# Designing a minibinder against a Microgenomates polymerase beta domain

The target was the polymerase beta domain region of a protein from the Microgenomates group.

Target sequence: MKNSKDKILAYIQTNRSAKPVDLARHLGLSRVRIHTRLKELMAQGVLTKSGQSPQVHYSIAKPAKDDSLNSVVNRIVAGYHPEKVILFGSRARGHAHPDSDIDLLIIKDTPDDYWTRVKKVITLHNSFTPLDFWVVTPTELDQAVKERRIFLTQEILGKGRVVYDKHPTV

Starting binder sequence: MDELVKKTWKIIESLAEIINEIWRIMAREDVSYEEKSELYKMEETAQKMINILAKILNKIAKLKEYLRNQ

In silico complex, binder last:
Amino acid sequence: MKNSKDKILAYIQTNRSAKPVDLARHLGLSRVRIHTRLKELMAQGVLTKSGQSPQVHYSIAKPAKDDSLNSVVNRIVAGYHPEKVILFGSRARGHAHPDSDIDLLIIKDTPDDYWTRVKKVITLHNSFTPLDFWVVTPTELDQAVKERRIFLTQEILGKGRVVYDKHPTV
Amino acid sequence: MDELVKKTWKIIESLAEIINEIWRIMAREDVSYEEKSELYKMEETAQKMINILAKILNKIAKLKEYLRNQ
């Protein structure tokens, strides 16, 4: 079953905003499911609502002005639920320039193809601070280590810093 | 502004599909270690392009915010 949240987000991204009735009509989903998913996306900070009943409409939340590293990581953790997040690059080494990107390796155990992973992460990073990210599964990470991918092993795993771990104890 | 967003997402999707195809090629039994090394470099390049395009999406969002406040 396709994720109804993904369908809702794709529609809103394309049309800038949407009313619940428009979402139900155009996506062929029940009003109950639409309202449930909208509440979930609002709680995750992905959507914002505007207007008053009956003219309530939903749009992608405005970019956050406070783009601290912790805020960016927390949004990704809360919305994507990864296994681990590793910071690398200049910010991991404590030499961040004000214009420096946030560089993240996101480790997520998922059956999703790469397009679905990229779409989810980009949608969740709704801020002005530039983000460079990579998304891998644990299996893909293990394979890349065995096959000695230079960028992944040396720059990210070798010089990076774990900033989130779903299972931090052994 | 909506057309810029649509076109940007379309390019990102294409780059992600290139990465999917690189993974399919690397899964073949007849791909050498040296060939996999080059394929990983191609994957890294494609992901860097995705990251650049994601920054375009962020800039579009910033411009939309500025225009709404005019």

All structures and outcomes below were computed, and none was measured in a binding experiment.

## 1. Mutant Q47E/K62V

In the binder's second helix, Q47 lay against target Y114 and W134 and hydrogen-bonded to Y114 and the F133 backbone, while K62 rested on target F128. Predicted affinity was lower than for the starting design, which remained the incumbent. V62 still reached F128, but E47 exchanged the original hydrogen bonds for a bond to W134. Glutamate lacks glutamine's amide donor, which may explain the loss.

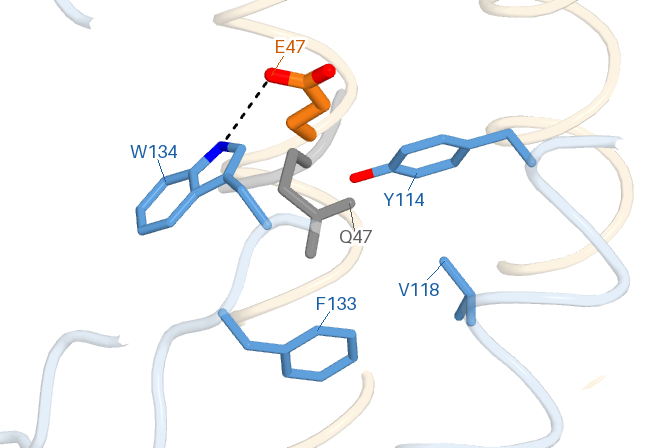
Q47E beside target Y114, V118, F133 and W134, with the old side chain gray, the new one orange and target residues blue. These views use one predicted model apiece and draw its polar contacts as dashes; the description keeps to bonds found in a majority of the models.

## 2. Mutant D2E/E17D/N51R/A61P

In the first helix, D2 grazed target T14 and R16, and E17 sat near the like-charged target D113. In the second, N51 touched target D132 and hydrogen-bonded to the F133 backbone, and A61 met target P63. Predicted affinity fell sharply, and the binder could not be placed reliably. Arginine may be too long to replace asparagine against the target's strand, although no change was tested alone.

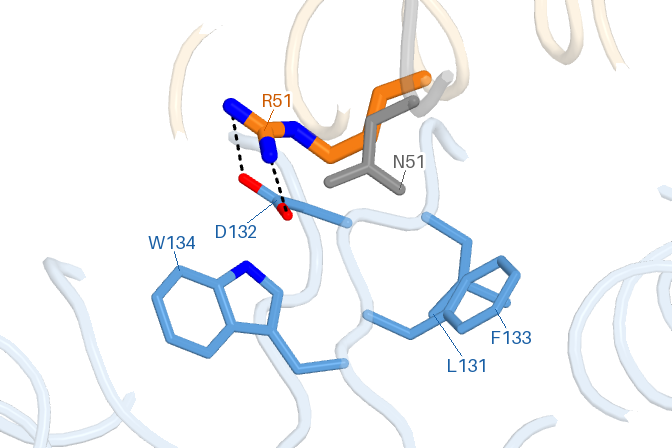
N51R with target L131, D132, F133 and W134.

## 3. Mutant E44D/Y66R

Binder E44 formed a salt bridge with target R149 and touched F151; Y66 had no lasting contact. This mutant had higher predicted affinity and became the incumbent. D44 kept the salt bridge without the F151 contact, binder K48 settled against target W134, and R66 stayed free. The shorter acid may have fitted better beside W134, but either change could have been responsible.

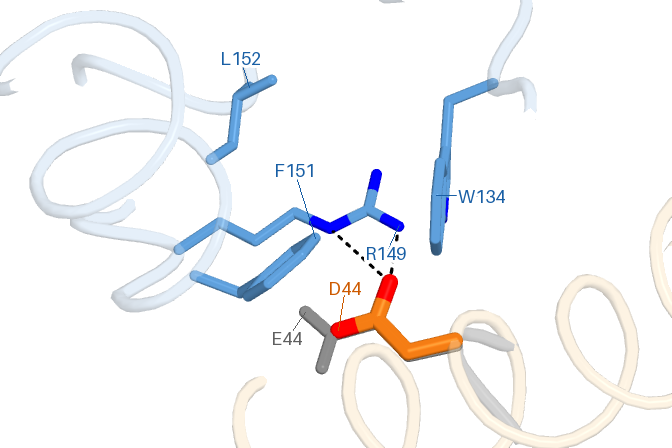
E44D with target W134, R149, F151 and L152.

## 4. Mutant D2E/W23F

Both changes lay in the first helix, where D2 made no persistent contact and W23 leaned on target E140. Predicted affinity rose, and both were carried forward. E2 showed no stable contact in this model, while F23 lay against target Y114. An aromatic neighbour plausibly suited the ring better than an acid did, though the pair was not separated.

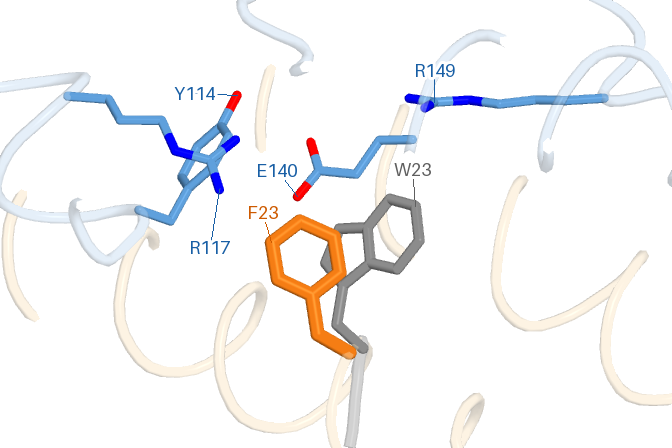
W23F with target Y114, R117, E140 and R149.

## 5. Mutant E13D/N20K

Binder E13 rested on target W115, and N20 both touched target Y114 and hydrogen-bonded to its backbone. The result was a far lower predicted affinity, with no dependable binding geometry. Aspartate offers less side chain to cover a tryptophan, and lysine is unlikely to reproduce a short amide's backbone bond, so both may have contributed.

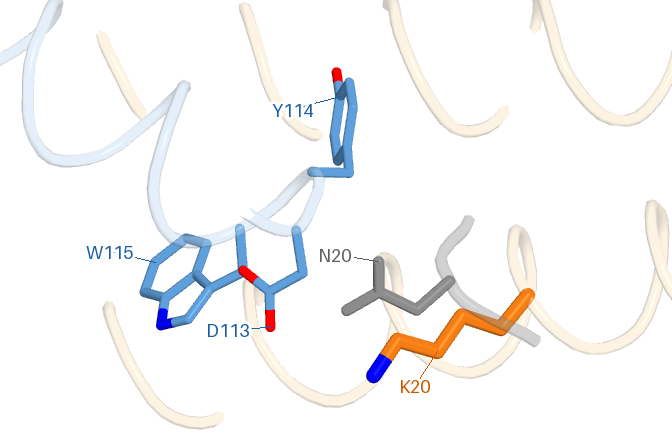
N20K with target D113, Y114 and W115.

## 6. Mutant E17G/F23D/I50F/A61F

In the incumbent, E17 lay near target D113, F23 met Y114, I50 met V118, and A61 only brushed P63 and F128. Predicted affinity dropped steeply, and the modelled arrangement was uncertain. Phenylalanine may have crowded V118, and glycine may have weakened the first helix, but the causes could not be distinguished.

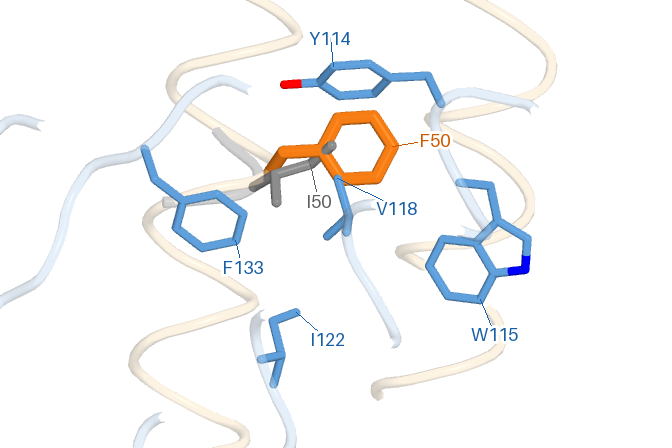
I50F with target Y114, W115, V118, I122 and F133.

## 7. Mutant E17L/M26Y/E43I/K48R

Binder E17 neighboured target D113, M26 had no regular partner, E43 formed a salt bridge with target R149, and K48 touched target W134. The mutant was much lower in predicted affinity. Y26 hydrogen-bonded to target E147 and R149, and R48 stayed on W134, but L17 and I43 held no contacts. Binder Y40 also lost its bond to E147. The new hydrogen bonds apparently did not compensate for disrupting this polar patch.

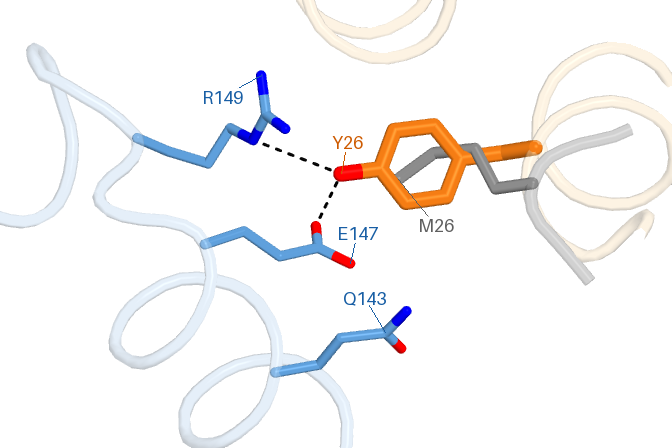
M26Y with target Q143, E147 and R149.

## 8. Mutant E17L/F23Y/A54I/L57F

Here E17 was close to target D113 and F23 lay on Y114, while A54 contacted target I122 and L57 skimmed it. A large fall in predicted affinity followed. I54 and F57 both met I122, and I54 also reached target F133, but binder I12 lost I122. L17 was unengaged, and Y23 only grazed its neighbours. Added bulk around I122 may have pushed the helices out of position.

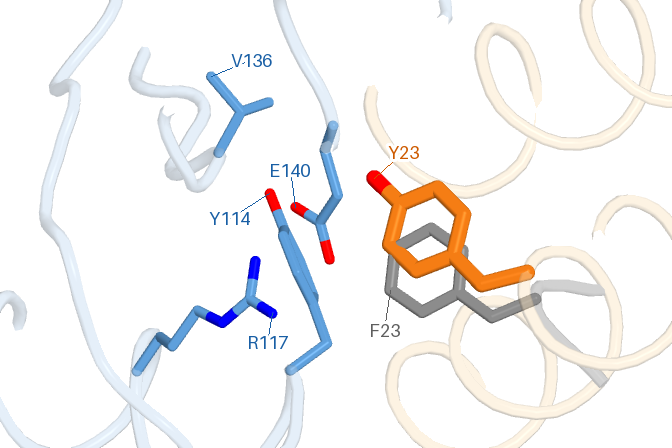
F23Y with target Y114, R117, V136 and E140.

## 9. Mutant Y40K/R68P

Binder Y40 spanned target A144, E147 and R149 and hydrogen-bonded to E147; R68 sat near the like-charged target K62. Predicted affinity was far below the incumbent's. K40 placed a positive charge against R149, P68 had no partner, and binder K36, E43 and K48 lost packing contacts. Replacing a broad, hydrogen-bonding ring with a repelling charge was the likelier cause.

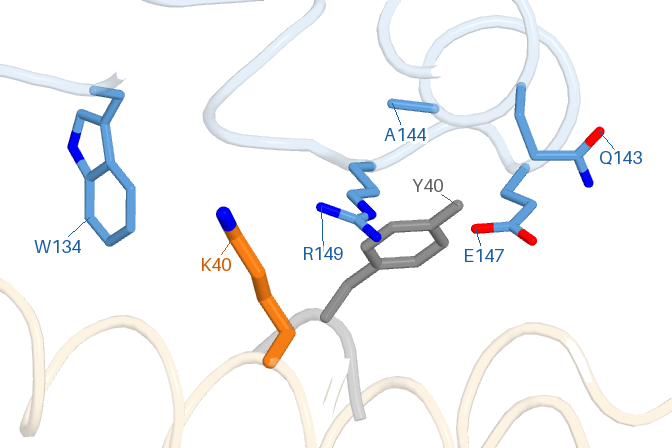
Y40K with target W134, Q143, A144, E147 and R149.

## 10. Mutant N20L/Q47I

Binder N20 and Q47 both touched target Y114 and hydrogen-bonded to the target backbone, at Y114 and F133 respectively. With these changes, predicted affinity was much lower and no trustworthy complex emerged. Aliphatic side chains cannot form such bonds, so they probably left backbone groups covered but unsatisfied.

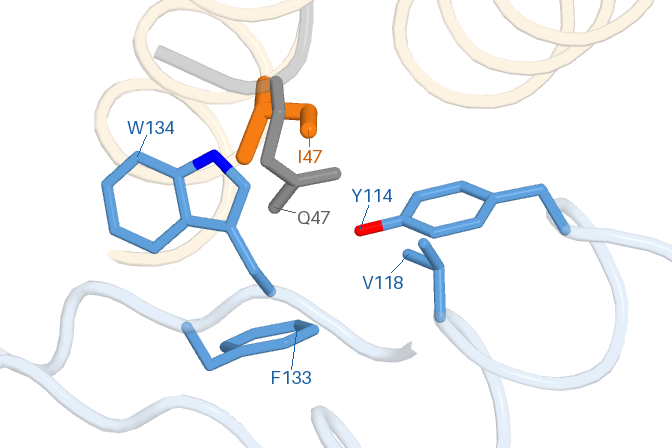
Q47I with target Y114, V118, F133 and W134.

## 11. Mutant K36Y/A54M

Binder K36 formed a salt bridge with target E147, and A54 sat against target I122. The pair lowered predicted affinity greatly. Y36 touched E147 without the charge pairing, and binder Y40 lost its hold on that residue. M54 extended across target I122, H125, L131 and F133. This wider coverage may have come with crowding, or may have been outweighed by the losses at E147.

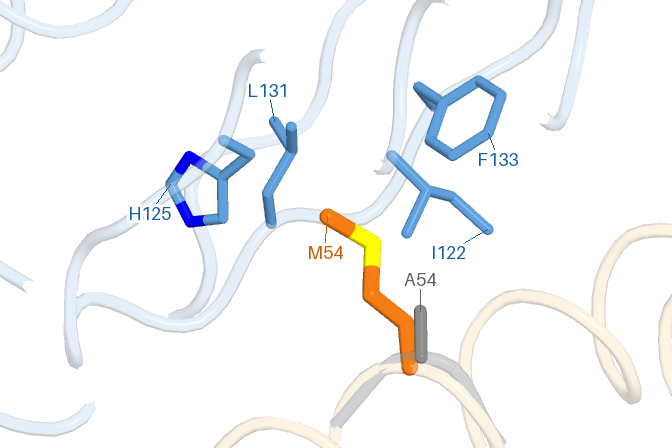
A54M with target I122, H125, L131 and F133.

## 12. Mutant E13R/F23A/I50Q/N51Y

Binder E13, F23 and I50 contacted target W115, Y114 and V118 respectively, and N51 bonded to the F133 backbone. Predicted affinity was again far lower, and the binder's placement was unresolved. A polar group against V118 and a large ring in place of N51 were plausible liabilities, though neither was isolated.

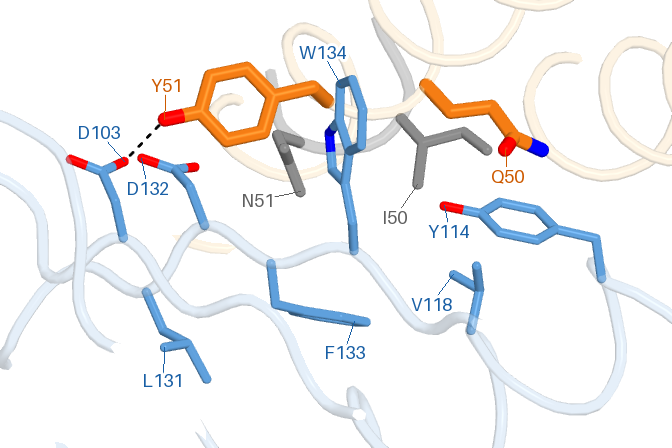
N51Y and I50Q with target D103, Y114, V118, L131, D132, F133 and W134.

## 13. Mutant F23K/I52S/N58P/E65D

Binder F23 lay on target Y114, I52 had no lasting partner, N58 skimmed the target around F128, and E65 paired with target K62. Predicted affinity was essentially unchanged, so the incumbent stayed. K23 retained Y114 and formed a salt bridge with target E140, albeit near the positive R117. P58 met target P63, S127 and F128, D65 kept its salt bridge, and S52 remained free. Position 23 thus did not seem to require a ring.

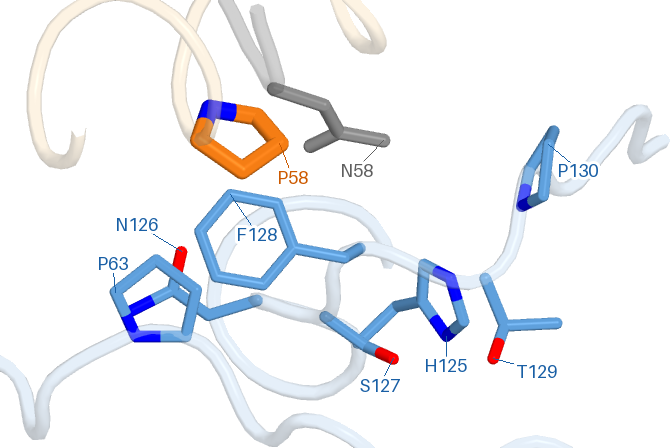
N58P with target P63, H125, N126, S127, F128, T129 and P130.

## 14. Mutant E13H/I50V/N51S/E65Y

Binder E13 touched target W115, I50 touched V118, N51 bonded to the F133 backbone, and E65 paired with target K62. The mutant showed a steep decline in predicted affinity. H13, V50 and S51 kept their partners, while Y65 lay against target K62, P63 and F128 without a salt bridge. Binder Q47, however, lost its bond to F133. Smaller side chains at 50 and 51 may have loosened the centre of the interface.

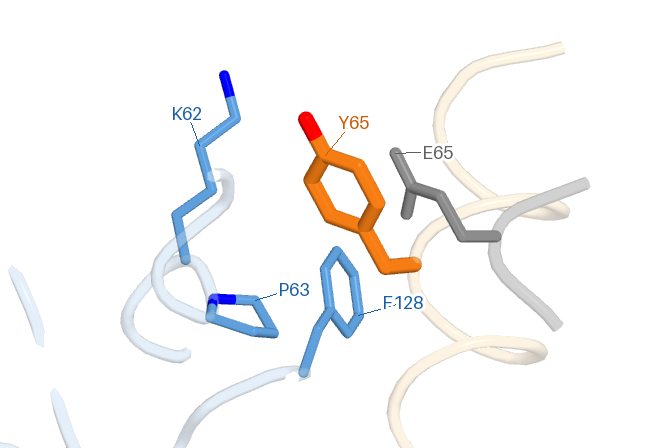
E65Y with target K62, P63 and F128.

## 15. Mutant M26R/S37A/N58V/E65Y

Binder M26 and S37 had no persistent contacts, N58 lightly met the target around F128, and E65 formed its salt bridge with target K62. Predicted affinity was higher, and this mutant replaced the incumbent. V58 and Y65 both lay against F128, with Y65 also touching target K65. R26 grazed target E147, and A37 stayed clear. Better nonpolar cover of F128 may have helped, as may alanine's preference for helices.

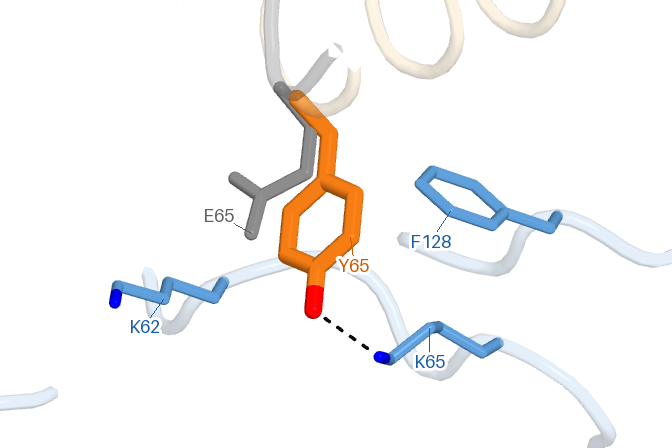
E65Y with target K62, K65 and F128.

## 16. Mutant E2D/E13D

In the new incumbent, E2 formed a salt bridge with target R16, and E13 still lay on target W115. Shortening both acids made predicted affinity far lower. D2 no longer held R16. D13 touched and hydrogen-bonded to W115, but binder W9 lost its contact with that ring. Glutamate's extra reach and greater helix propensity may have mattered at either site.

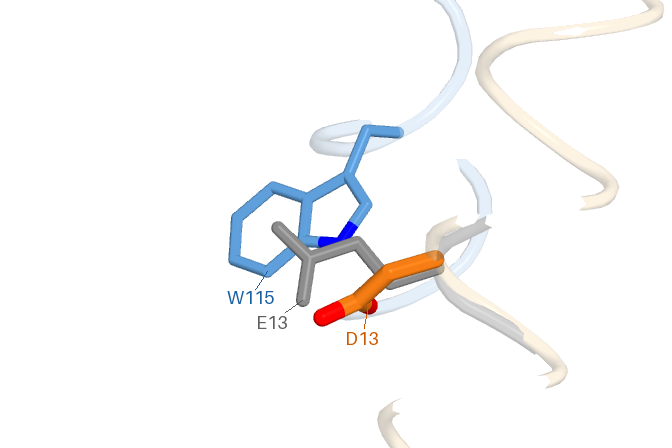
E13D with target W115.

## 17. Mutant M49G/Y65E

Binder M49 had no regular target contact, whereas Y65 touched target K65 and F128. Predicted affinity stayed about level, and the incumbent was retained. G49 was unengaged, E65 still reached F128, and binder A61 also came against it. The tyrosine therefore seemed dispensable, and was unlikely to explain the gain in mutant 15 by itself.

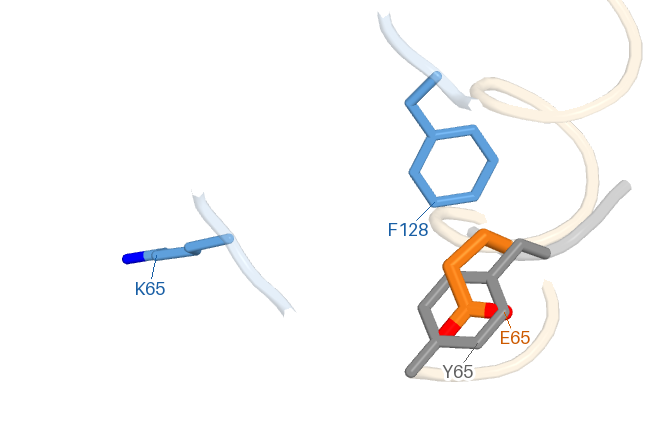
Y65E with target K65 and F128.

## 18. Mutant I52S/R68E

Binder I52 lacked a stable partner, and R68 lay near the positively charged target K62. There was no appreciable difference in predicted affinity, and neither change was kept. S52 remained free and E68 only brushed K62, suggesting that charge at this edge mattered little.

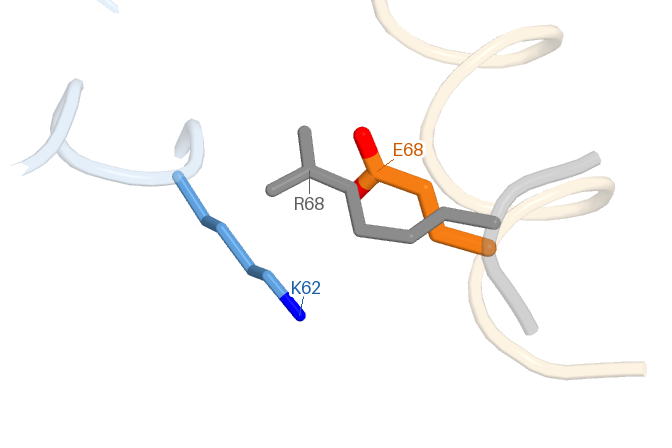
R68E with target K62.

## What the predictions favor

The best design was mutant 15, which carried D2E/W23F/M26R/S37A/E44D/N58V/E65Y/Y66R. Its predicted affinity was far higher than the starting design's, and its interface was modelled with confidence.

Final binder sequence: MEELVKKTWKIIESLAEIINEIFRIRAREDVSYEEKAELYKMEDTAQKMINILAKILVKIAKLKYRLRNQ

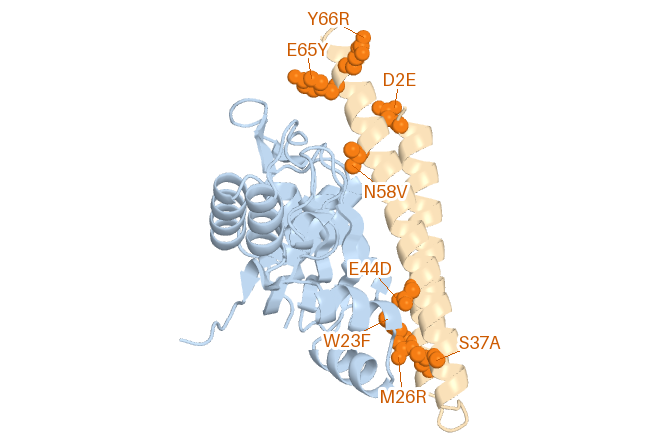
The final complex, with the target pale blue, the binder pale orange and side chains that differ from the start as orange spheres.

Because changes were always combined, these preferences are inferences. The predictions favor covering target Y114, W115, V118 and I122 with closely fitting nonpolar side chains: binder W9, I12, A16, I19, I50 and a small A54, supported by the stem of E13. They also favor amides at binder positions 20, 47 and 51, which hydrogen-bond to the target backbone at Y114 and F133.

Around target E147 and R149, the preferred set is a positive K36, an aromatic, hydrogen-bonding Y40, and acids at 43 and 44. Binder K55 pairs with target D101 and D132, E2 can reach target R16, and V58 provides nonpolar cover for target F128. Position 23 accepted phenylalanine or lysine, and positions 49, 52, 65 and 68 appeared permissive.

The predictions argue against replacing the amides or E13, resizing I50, enlarging A54, or putting a positive charge at position 40 beside target R149. New contacts did not rescue predicted affinity in mutants that disturbed these features.